# Nanobody mutations at the surface of an actinomycete AMP-binding enzyme

The target was an AMP-binding enzyme from Actinomycetes, and the sequence used may represent only one of its domains. The site comprised a helix near the C-terminus, the adjacent strands and the surrounding loops.

Target sequence: MVHLGRLDHQVKVRGYRVELGEIEAALRAHPGVVDAVVLAIPGDDGEVELVAACTGEVGDTDEVLTALSARLPAYMVPRTVAAFDLLPLNQNGKVDRKALGATLAGAVR

Starting nanobody (VHH, 124 residues): QVKLEESGGGLVQAGGSLRLSCAASERLFDDDVMAWFRQAPGAEREFVAVITWGSGSTYYADSVKGRFTISRDNAKVTVYLQMNNLKREDTAVYFCAVDTSDLAKTGIVLLDYWGQGTQVTVSS

Computed backbone of the complex, before any changes:
Amino acid sequence: MVHLGRLDHQVKVRGYRVELGEIEAALRAHPGVVDAVVLAIPGDDGEVELVAACTGEVGDTDEVLTALSARLPAYMVPRTVAAFDLLPLNQNGKVDRKALGATLAGAVR
Amino acid sequence: QVKLEESGGGLVQAGGSLRLSCAASERLFDDDVMAWFRQAPGAEREFVAVITWGSGSTYYADSVKGRFTISRDNAKVTVYLQMNNLKREDTAVYFCAVDTSDLAKTGIVLLDYWGQGTQVTVSS
């Protein structure tokens, strides 16, 4: 086993431990979605808001949220889903989470 | 703690240009980002543009693409927003923000420091 551990994307949302990867997997299962990234943004009250970005031919992002609500507990459903042609990438070719987070922060605030 | 000082706001006629500056009080590192947001009266704050400090990569809101350009000066630790072909809907208080946090690898993103804002007013 490669010991990557669980250094991954686990956050607390209103007291629940949430694996962001589980939400991303649910998004990738939605028709038209090619890739998905979920981020947690602390709000003014210290509570974390979940926001999602996806690529592909997604169509109506409200339908994506509705479909997620049918599959996931309420605390795991992102506040917003935004569609991108391409996600921002860092110099290593990985998603630039800080740049992506800035683009999504307006939707939360 | 990083302090951000915006400047360059003012009154400008539609079709005109304005350049905003935001100076940071401490140096930034390659994976930090600086961004501009704006807030019109009665509206929620919205994203305008972001630049990655190290690479200089930039991203823009659709409403400003082709008209606004974000850039930085590493030596002055300053980010700029060149705003061309200004429209009345660009009227807002413009805020500079920075993400210097170490949380992004855990999925948490935080614009941890914000400036006071600078007013841009576009008249007809």

Residues were numbered sequentially along each chain, without an antibody numbering scheme. All mutations were in the nanobody, and each mutant was made from and compared with the current lead, the best design up to that point. Both the structures and the effects described here were computed, and none was measured.

## 1. V33A/Y59L/G107D

This mutant was disfavored by the calculation relative to the starting design. In CDR1, alanine at 33 still packed against target K98. In CDR2, Y59 had rested on target P88 and T103, but leucine reached only P88. In CDR3, G107 had merely grazed the target, whereas aspartate formed a salt bridge with target R6 and a hydrogen bond with H9. Framework F37 also lost contact with target A105. The new polar contacts may not have offset the reduced packing, although no single mutation could be blamed.

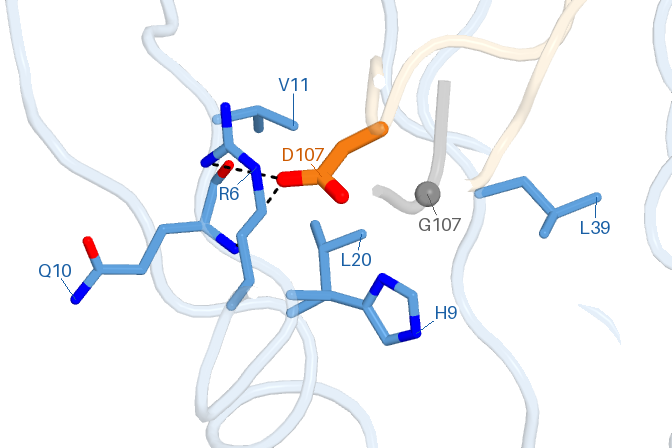
G107D near target R6, H9 and L20, with the old side chain in gray, the new one in orange and target residues in blue. Here and below, any dashes link polar atoms that lie close in one sampled model; only those that persist from model to model count as bonds in the text.

## 2. F29S/K105L/T106S

Predicted affinity was essentially unchanged for F29S/K105L/T106S, and the starting design remained the lead. CDR1 position 29 had no stable target contact with either residue. In CDR3, L105 gained a backbone hydrogen bond to target H9, while position 106 continued only to brush the surface. Nanobody Y59 gained a hydrogen bond to the backbone of target L89, but D31 lost its backbone bond to target K98 and I108 left target P42. These gains and losses may have cancelled.

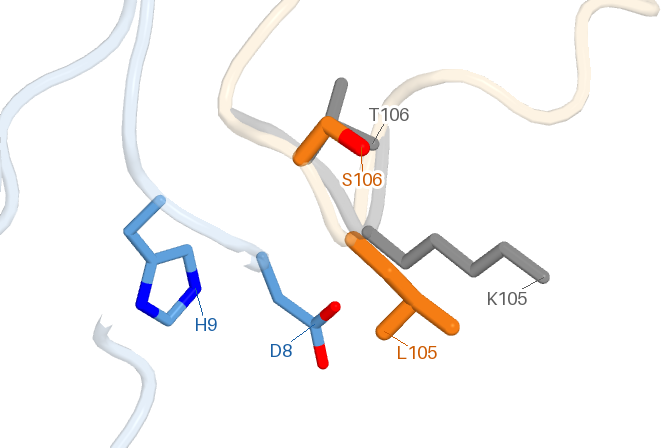
T106S and K105L beside target D8 and H9.

## 3. V109G

V109G had a strongly negative predicted effect. Nanobody V109, in CDR3, had packed against target R97 while its backbone hydrogen-bonded to that of target A40, on a strand. With glycine, no reliable binding arrangement was obtained. Glycine can make the same backbone bond, so the likely problem was lost side-chain packing, greater loop flexibility, or both.

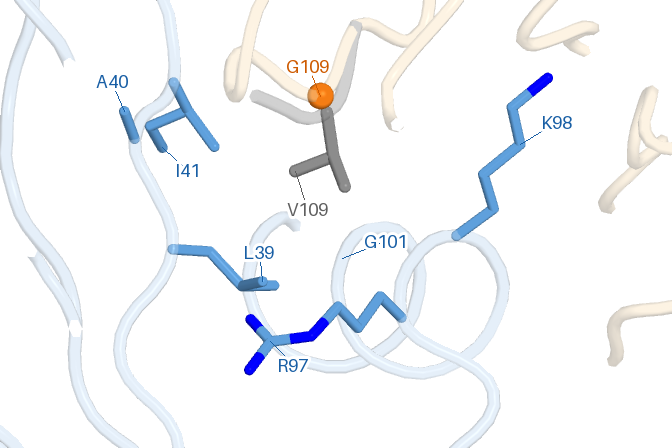
V109G with target L39, A40, R97 and K98.

## 4. V50T/V109N

The V50T/V109N mutant was predicted to bind more tightly and became the current lead. In CDR2, V50 had packed on target A99 and A102, which the similarly shaped but more polar threonine touched only lightly. N109 preserved the backbone pairing with target A40, packed on L39 and hydrogen-bonded to the backbone of R97. Elsewhere in CDR3, D99 gained a salt bridge with target K98, and L103 packed against the same lysine. Closer engagement by CDR3 was a plausible explanation, but the two mutations were not separated here.

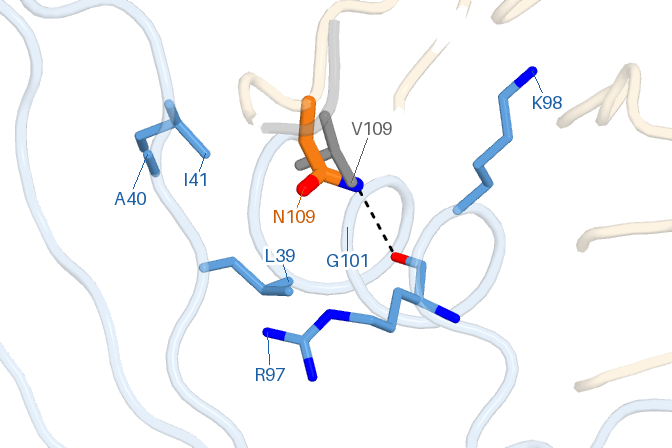
V109N among target L39, A40, R97 and G101.

## 5. S101T

Predicted affinity was higher with S101T, which was carried forward alongside V50T/V109N. This CDR3 residue made a backbone hydrogen bond to target K98 both before and after the mutation, so the contacts did not explain the gain. The β-branched threonine may have steadied the loop in its bound shape.

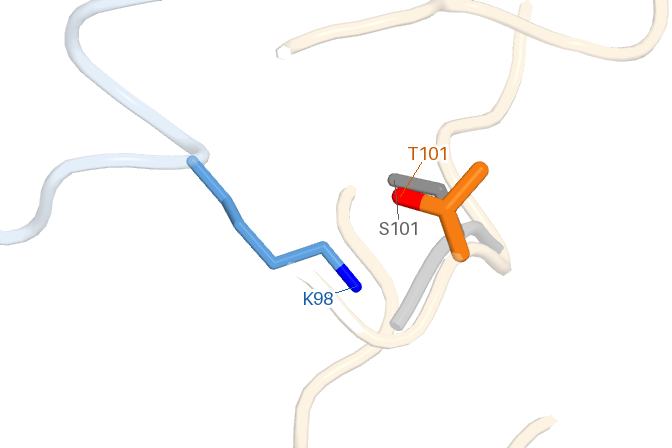
S101T next to target K98.

## 6. A35W

The calculation strongly disfavored A35W. Nanobody A35, at the end of CDR1, had only just reached target A102, and the tryptophan mutant yielded no dependable complex. An indole ring was probably too large for the space between the nanobody and the target helix.

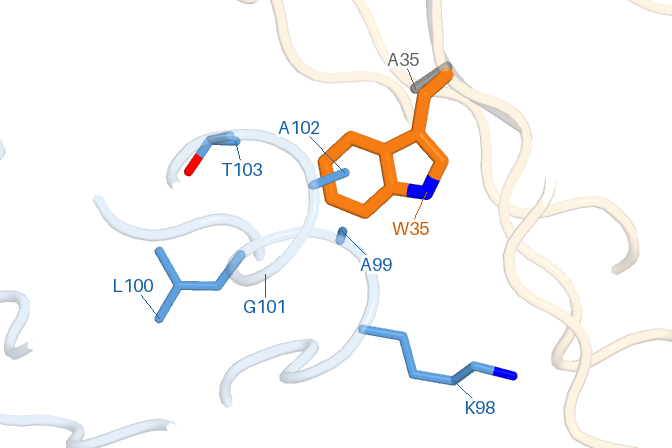
A35W, superimposed on the earlier design's pose, with target K98, A99 and A102.

## 7. T50V/W53I/N109V

This combination was predicted to bind more weakly than the current lead. V50 restored packing on target A99 and A102, and CDR2 position 53 made no lasting contact before or after. V109 kept the pairing with target A40 and packed on L39, I41 and G101, but could not make asparagine's hydrogen bond to the R97 backbone.

Nanobody Y59 also shifted, losing target F84, T103 and a hydrogen bond to the L86 backbone while gaining one to the L89 backbone. New contacts from nanobody F37 to target A102 and from nanobody G107 to the target A40 backbone apparently did not compensate. The decline could have arisen at position 109, around Y59, or both.

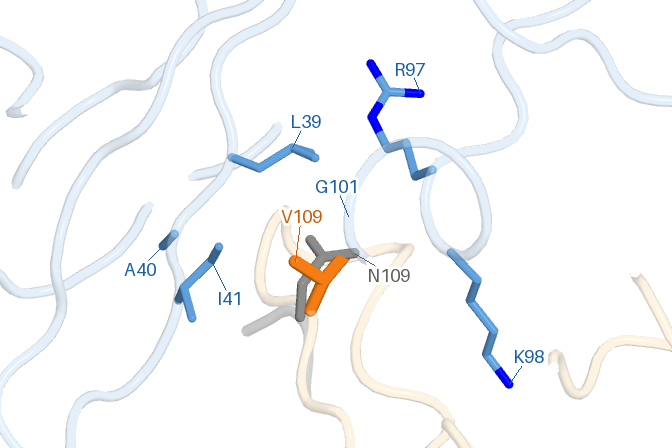
N109V with target L39, A40, I41 and R97.

## 8. D31N/I108R

For D31N/I108R, the predicted effect was large and negative, and the complex could not be modelled with confidence. In the lead, CDR1 D31 made a backbone hydrogen bond to target K98, and CDR3 I108 lay on target P42 and V48. Arginine would put a long, charged side chain on that nonpolar patch, while asparagine would remove a negative charge near the lysine. The former seemed the harsher mismatch, although neither mutation was tested alone.

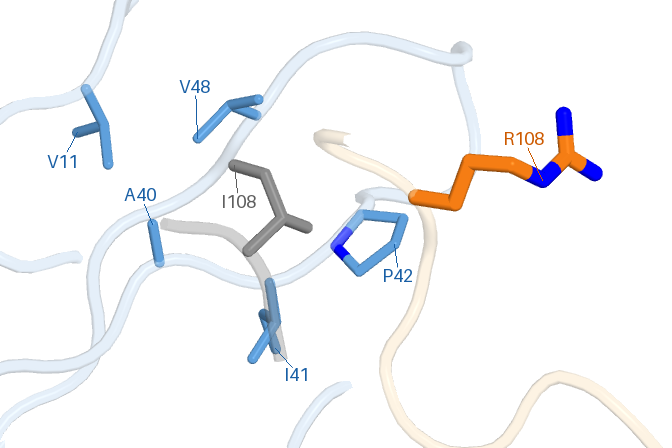
I108R, placed on the earlier design's pose, near target I41, P42 and V48.

## 9. M34V/K105E

M34V/K105E left predicted affinity about where it was and was not retained. Neither CDR1 position 34 nor CDR3 position 105 held a steady target contact before or after, which probably explained why even a charge reversal was tolerated.

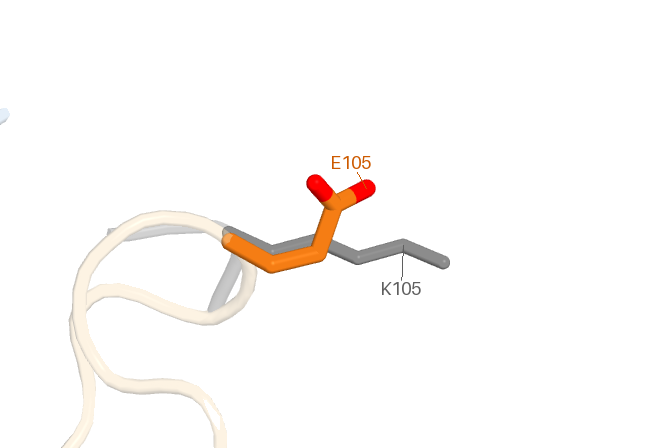
K105E, with no target residue close enough to be drawn.

## 10. K105E/N109V

Predicted affinity was lower for K105E/N109V. Nanobody E105 made a backbone hydrogen bond to target H9. V109 packed on target L39, I41, R97 and G101 and kept the A40 pairing, but the hydrogen bond to the R97 backbone was gone. Nanobody L103 lost its packing on target R97 and K98, and S55 lost target Q91. These losses apparently outweighed a new salt bridge from nanobody D31 to target K98 and a backbone bond from nanobody G107 to target A40. Because K105E had been tolerated in mutant 9, N109V was the likelier cause in this background.

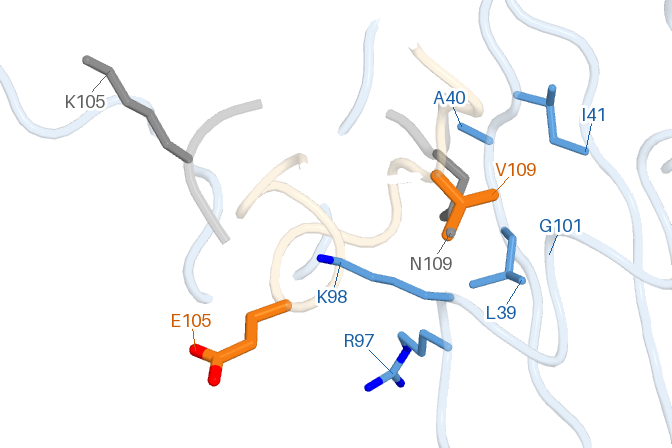
N109V and K105E, with target L39, A40, R97 and G101.

## 11. T50G/N109I

The T50G/N109I mutant was heavily disfavored by the calculation, and its position on the target was unresolved. Glycine removed the CDR2 side chain facing target A99 and A102 and may have loosened the underlying strand. Isoleucine replaced the amide that bonded to the target R97 backbone with a bulkier hydrocarbon. Either mutation could have been responsible.

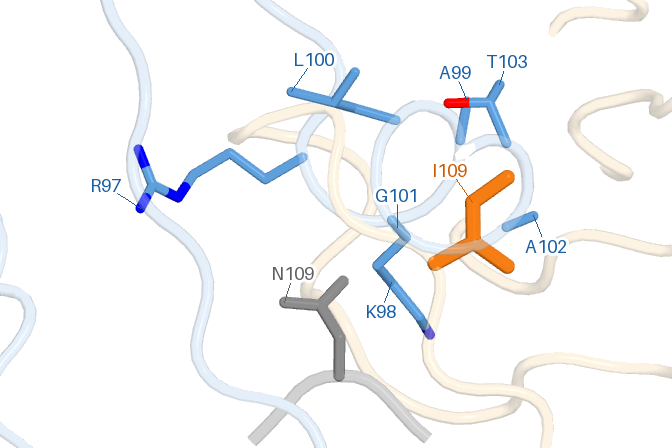
N109I, overlaid on the earlier design's pose, beside target R97, K98 and G101.

## 12. V33N

With V33N, the nanobody was predicted to bind much more weakly. V33 in CDR1 had packed against target K98 and A99, whereas asparagine gave no credible bound structure. Alanine had retained the K98 contact in mutant 1, suggesting that this position needed a compact nonpolar group and could not easily bury an amide.

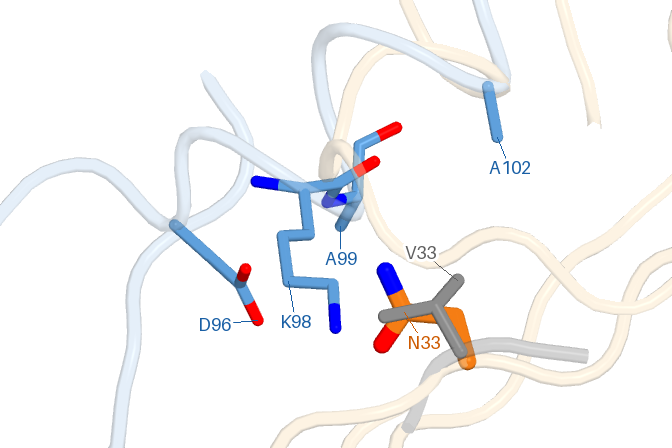
V33N, mapped onto the earlier design's pose, near target D96, K98 and A99.

## 13. D31Q/L110I

The predicted effect of D31Q/L110I was neutral, and the lead was unchanged. Nanobody Q31 retained the backbone hydrogen bond to target K98, and I110 in CDR3 packed on target P42 as leucine had. The charge at position 31 thus appeared dispensable, which pointed further toward I108R as the problem in mutant 8.

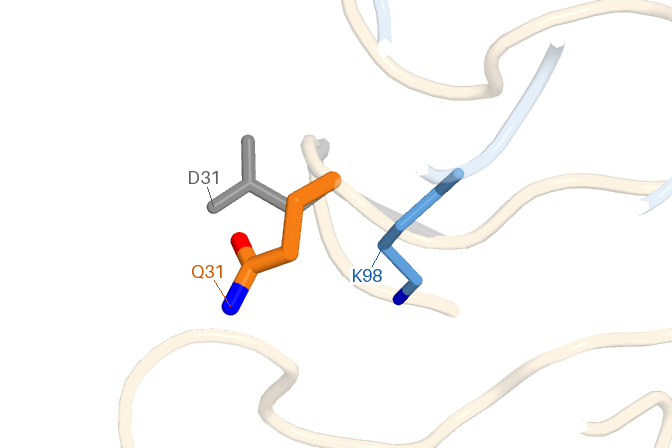
D31Q alongside target K98.

## 14. F29S/T50V/K105E

The calculation showed no clear preference between F29S/T50V/K105E and the current lead, which was kept. Nanobody positions 29 and 105 still had no persistent target contact. V50 packed more fully on target A99 and A102, while nanobody V33 lost its contact with A99. Valine and threonine appeared roughly interchangeable at position 50, suggesting that V109N had contributed more to the gain in mutant 4.

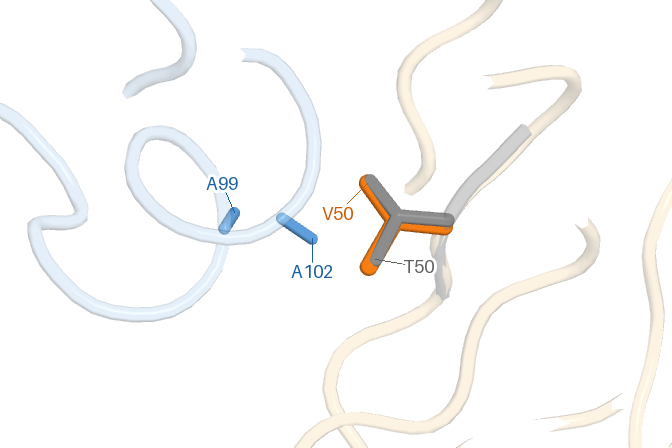
T50V facing target A99 and A102.

## 15. M34V/N109V/L110S

M34V/N109V/L110S was favored by the calculation and became the current lead. Nanobody position 34 remained out of contact. V109 kept the backbone pairing with target A40 and packed on L39, R97 and K98, while the smaller S110 still touched target P42. Framework R45 gained a hydrogen bond to the backbone of target A105, and nanobody I108 added packing on target A40, although nanobody D99 lost a backbone bond to target K98.

N109V had been part of the disfavored mutants 7 and 10, so its effect seemed to depend on the accompanying mutations. A smaller neighbor at 110 may have let CDR3 settle differently, but a contribution from M34V could not be excluded.

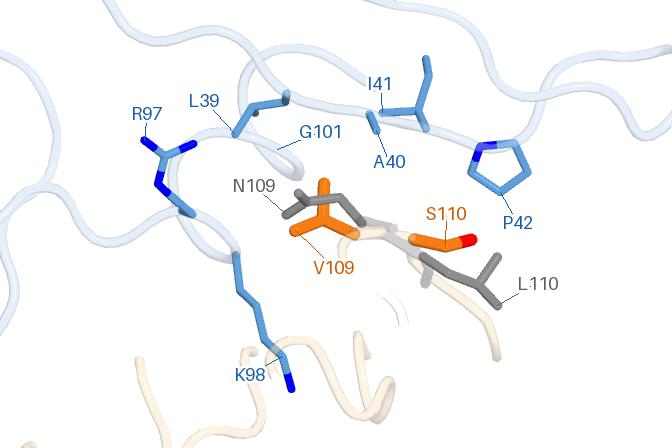
N109V and L110S with target L39, A40, P42, R97 and K98.

## 16. V109Q

Predicted affinity was much lower after V109Q. Glutamine kept the backbone pairing with target A40, hydrogen-bonded to the K98 backbone and touched G101, but gave up valine's packing on L39, R97 and K98. The salt bridge from nanobody D32 to target K98 was also lost, as was the bond from nanobody R45 to the target A105 backbone. One methylene longer than asparagine, glutamine may have been too long to fit without disturbing the wider interface.

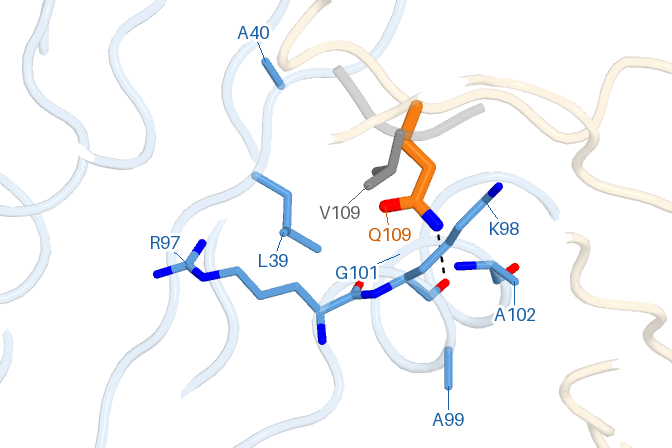
V109Q among target L39, A40, K98 and G101.

## 17. F29S

On its own, F29S made no appreciable difference to predicted affinity and was not adopted. Neither phenylalanine nor serine at this CDR1 position engaged the target consistently, in agreement with mutants 2 and 14.

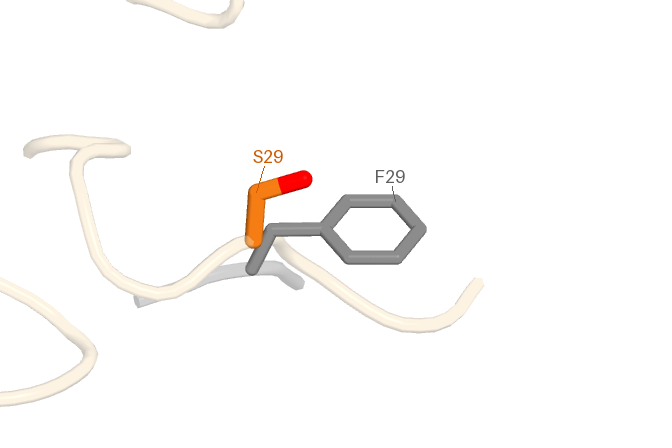
F29S, with no target residue near enough to be shown.

## Final design and preferences of the target

The best design was mutant 15, which carried M34V/V50T/S101T/L110S relative to the start, with position 109 restored to valine. Its interface was modelled with confidence, and it was predicted to bind far more tightly than the starting nanobody.

Final sequence: QVKLEESGGGLVQAGGSLRLSCAASERLFDDDVVAWFRQAPGAEREFVATITWGSGSTYYADSVKGRFTISRDNAKVTVYLQMNNLKREDTAVYFCAVDTTDLAKTGIVSLDYWGQGTQVTVSS

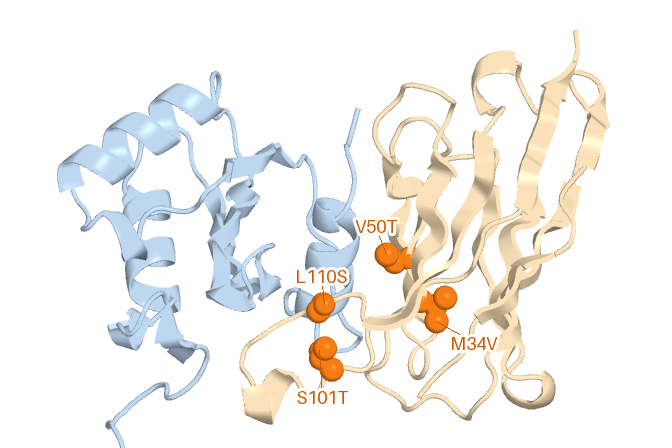
The whole final complex, with the target in pale blue, the nanobody in pale orange and side chains that differ from the start as orange spheres.

The predictions favored a binder that surrounded target K98 with both charge and packing. Nanobody D31, D32 and D99 supplied salt bridges, V33 and L103 supplied nonpolar contact, and position 101 made a backbone hydrogen bond, with threonine preferred over serine. Along the rest of the target helix, framework F37 and F47 covered A102, and R45 bonded to the A105 backbone. Nanobody Y59 lay on target P88 and T103, and mutants that reduced its packing were disfavored, though it was never changed alone.

At the target strand, the predictions favored backbone pairing between nanobody position 109 and target A40, supported by a compact side chain: valine or asparagine, depending on context. The nonpolar I108 suited the target patch around P42 and V48. Valine or threonine served at nanobody position 50, while positions 29, 34 and 105 tolerated the substitutions tried.

The calculations argued against glycine or glutamine at nanobody position 109, a polar amide at 33 and a bulky ring at 35. Arginine at 108, glycine at 50 and isoleucine at 109 also appeared best avoided, although each was tested only in combination.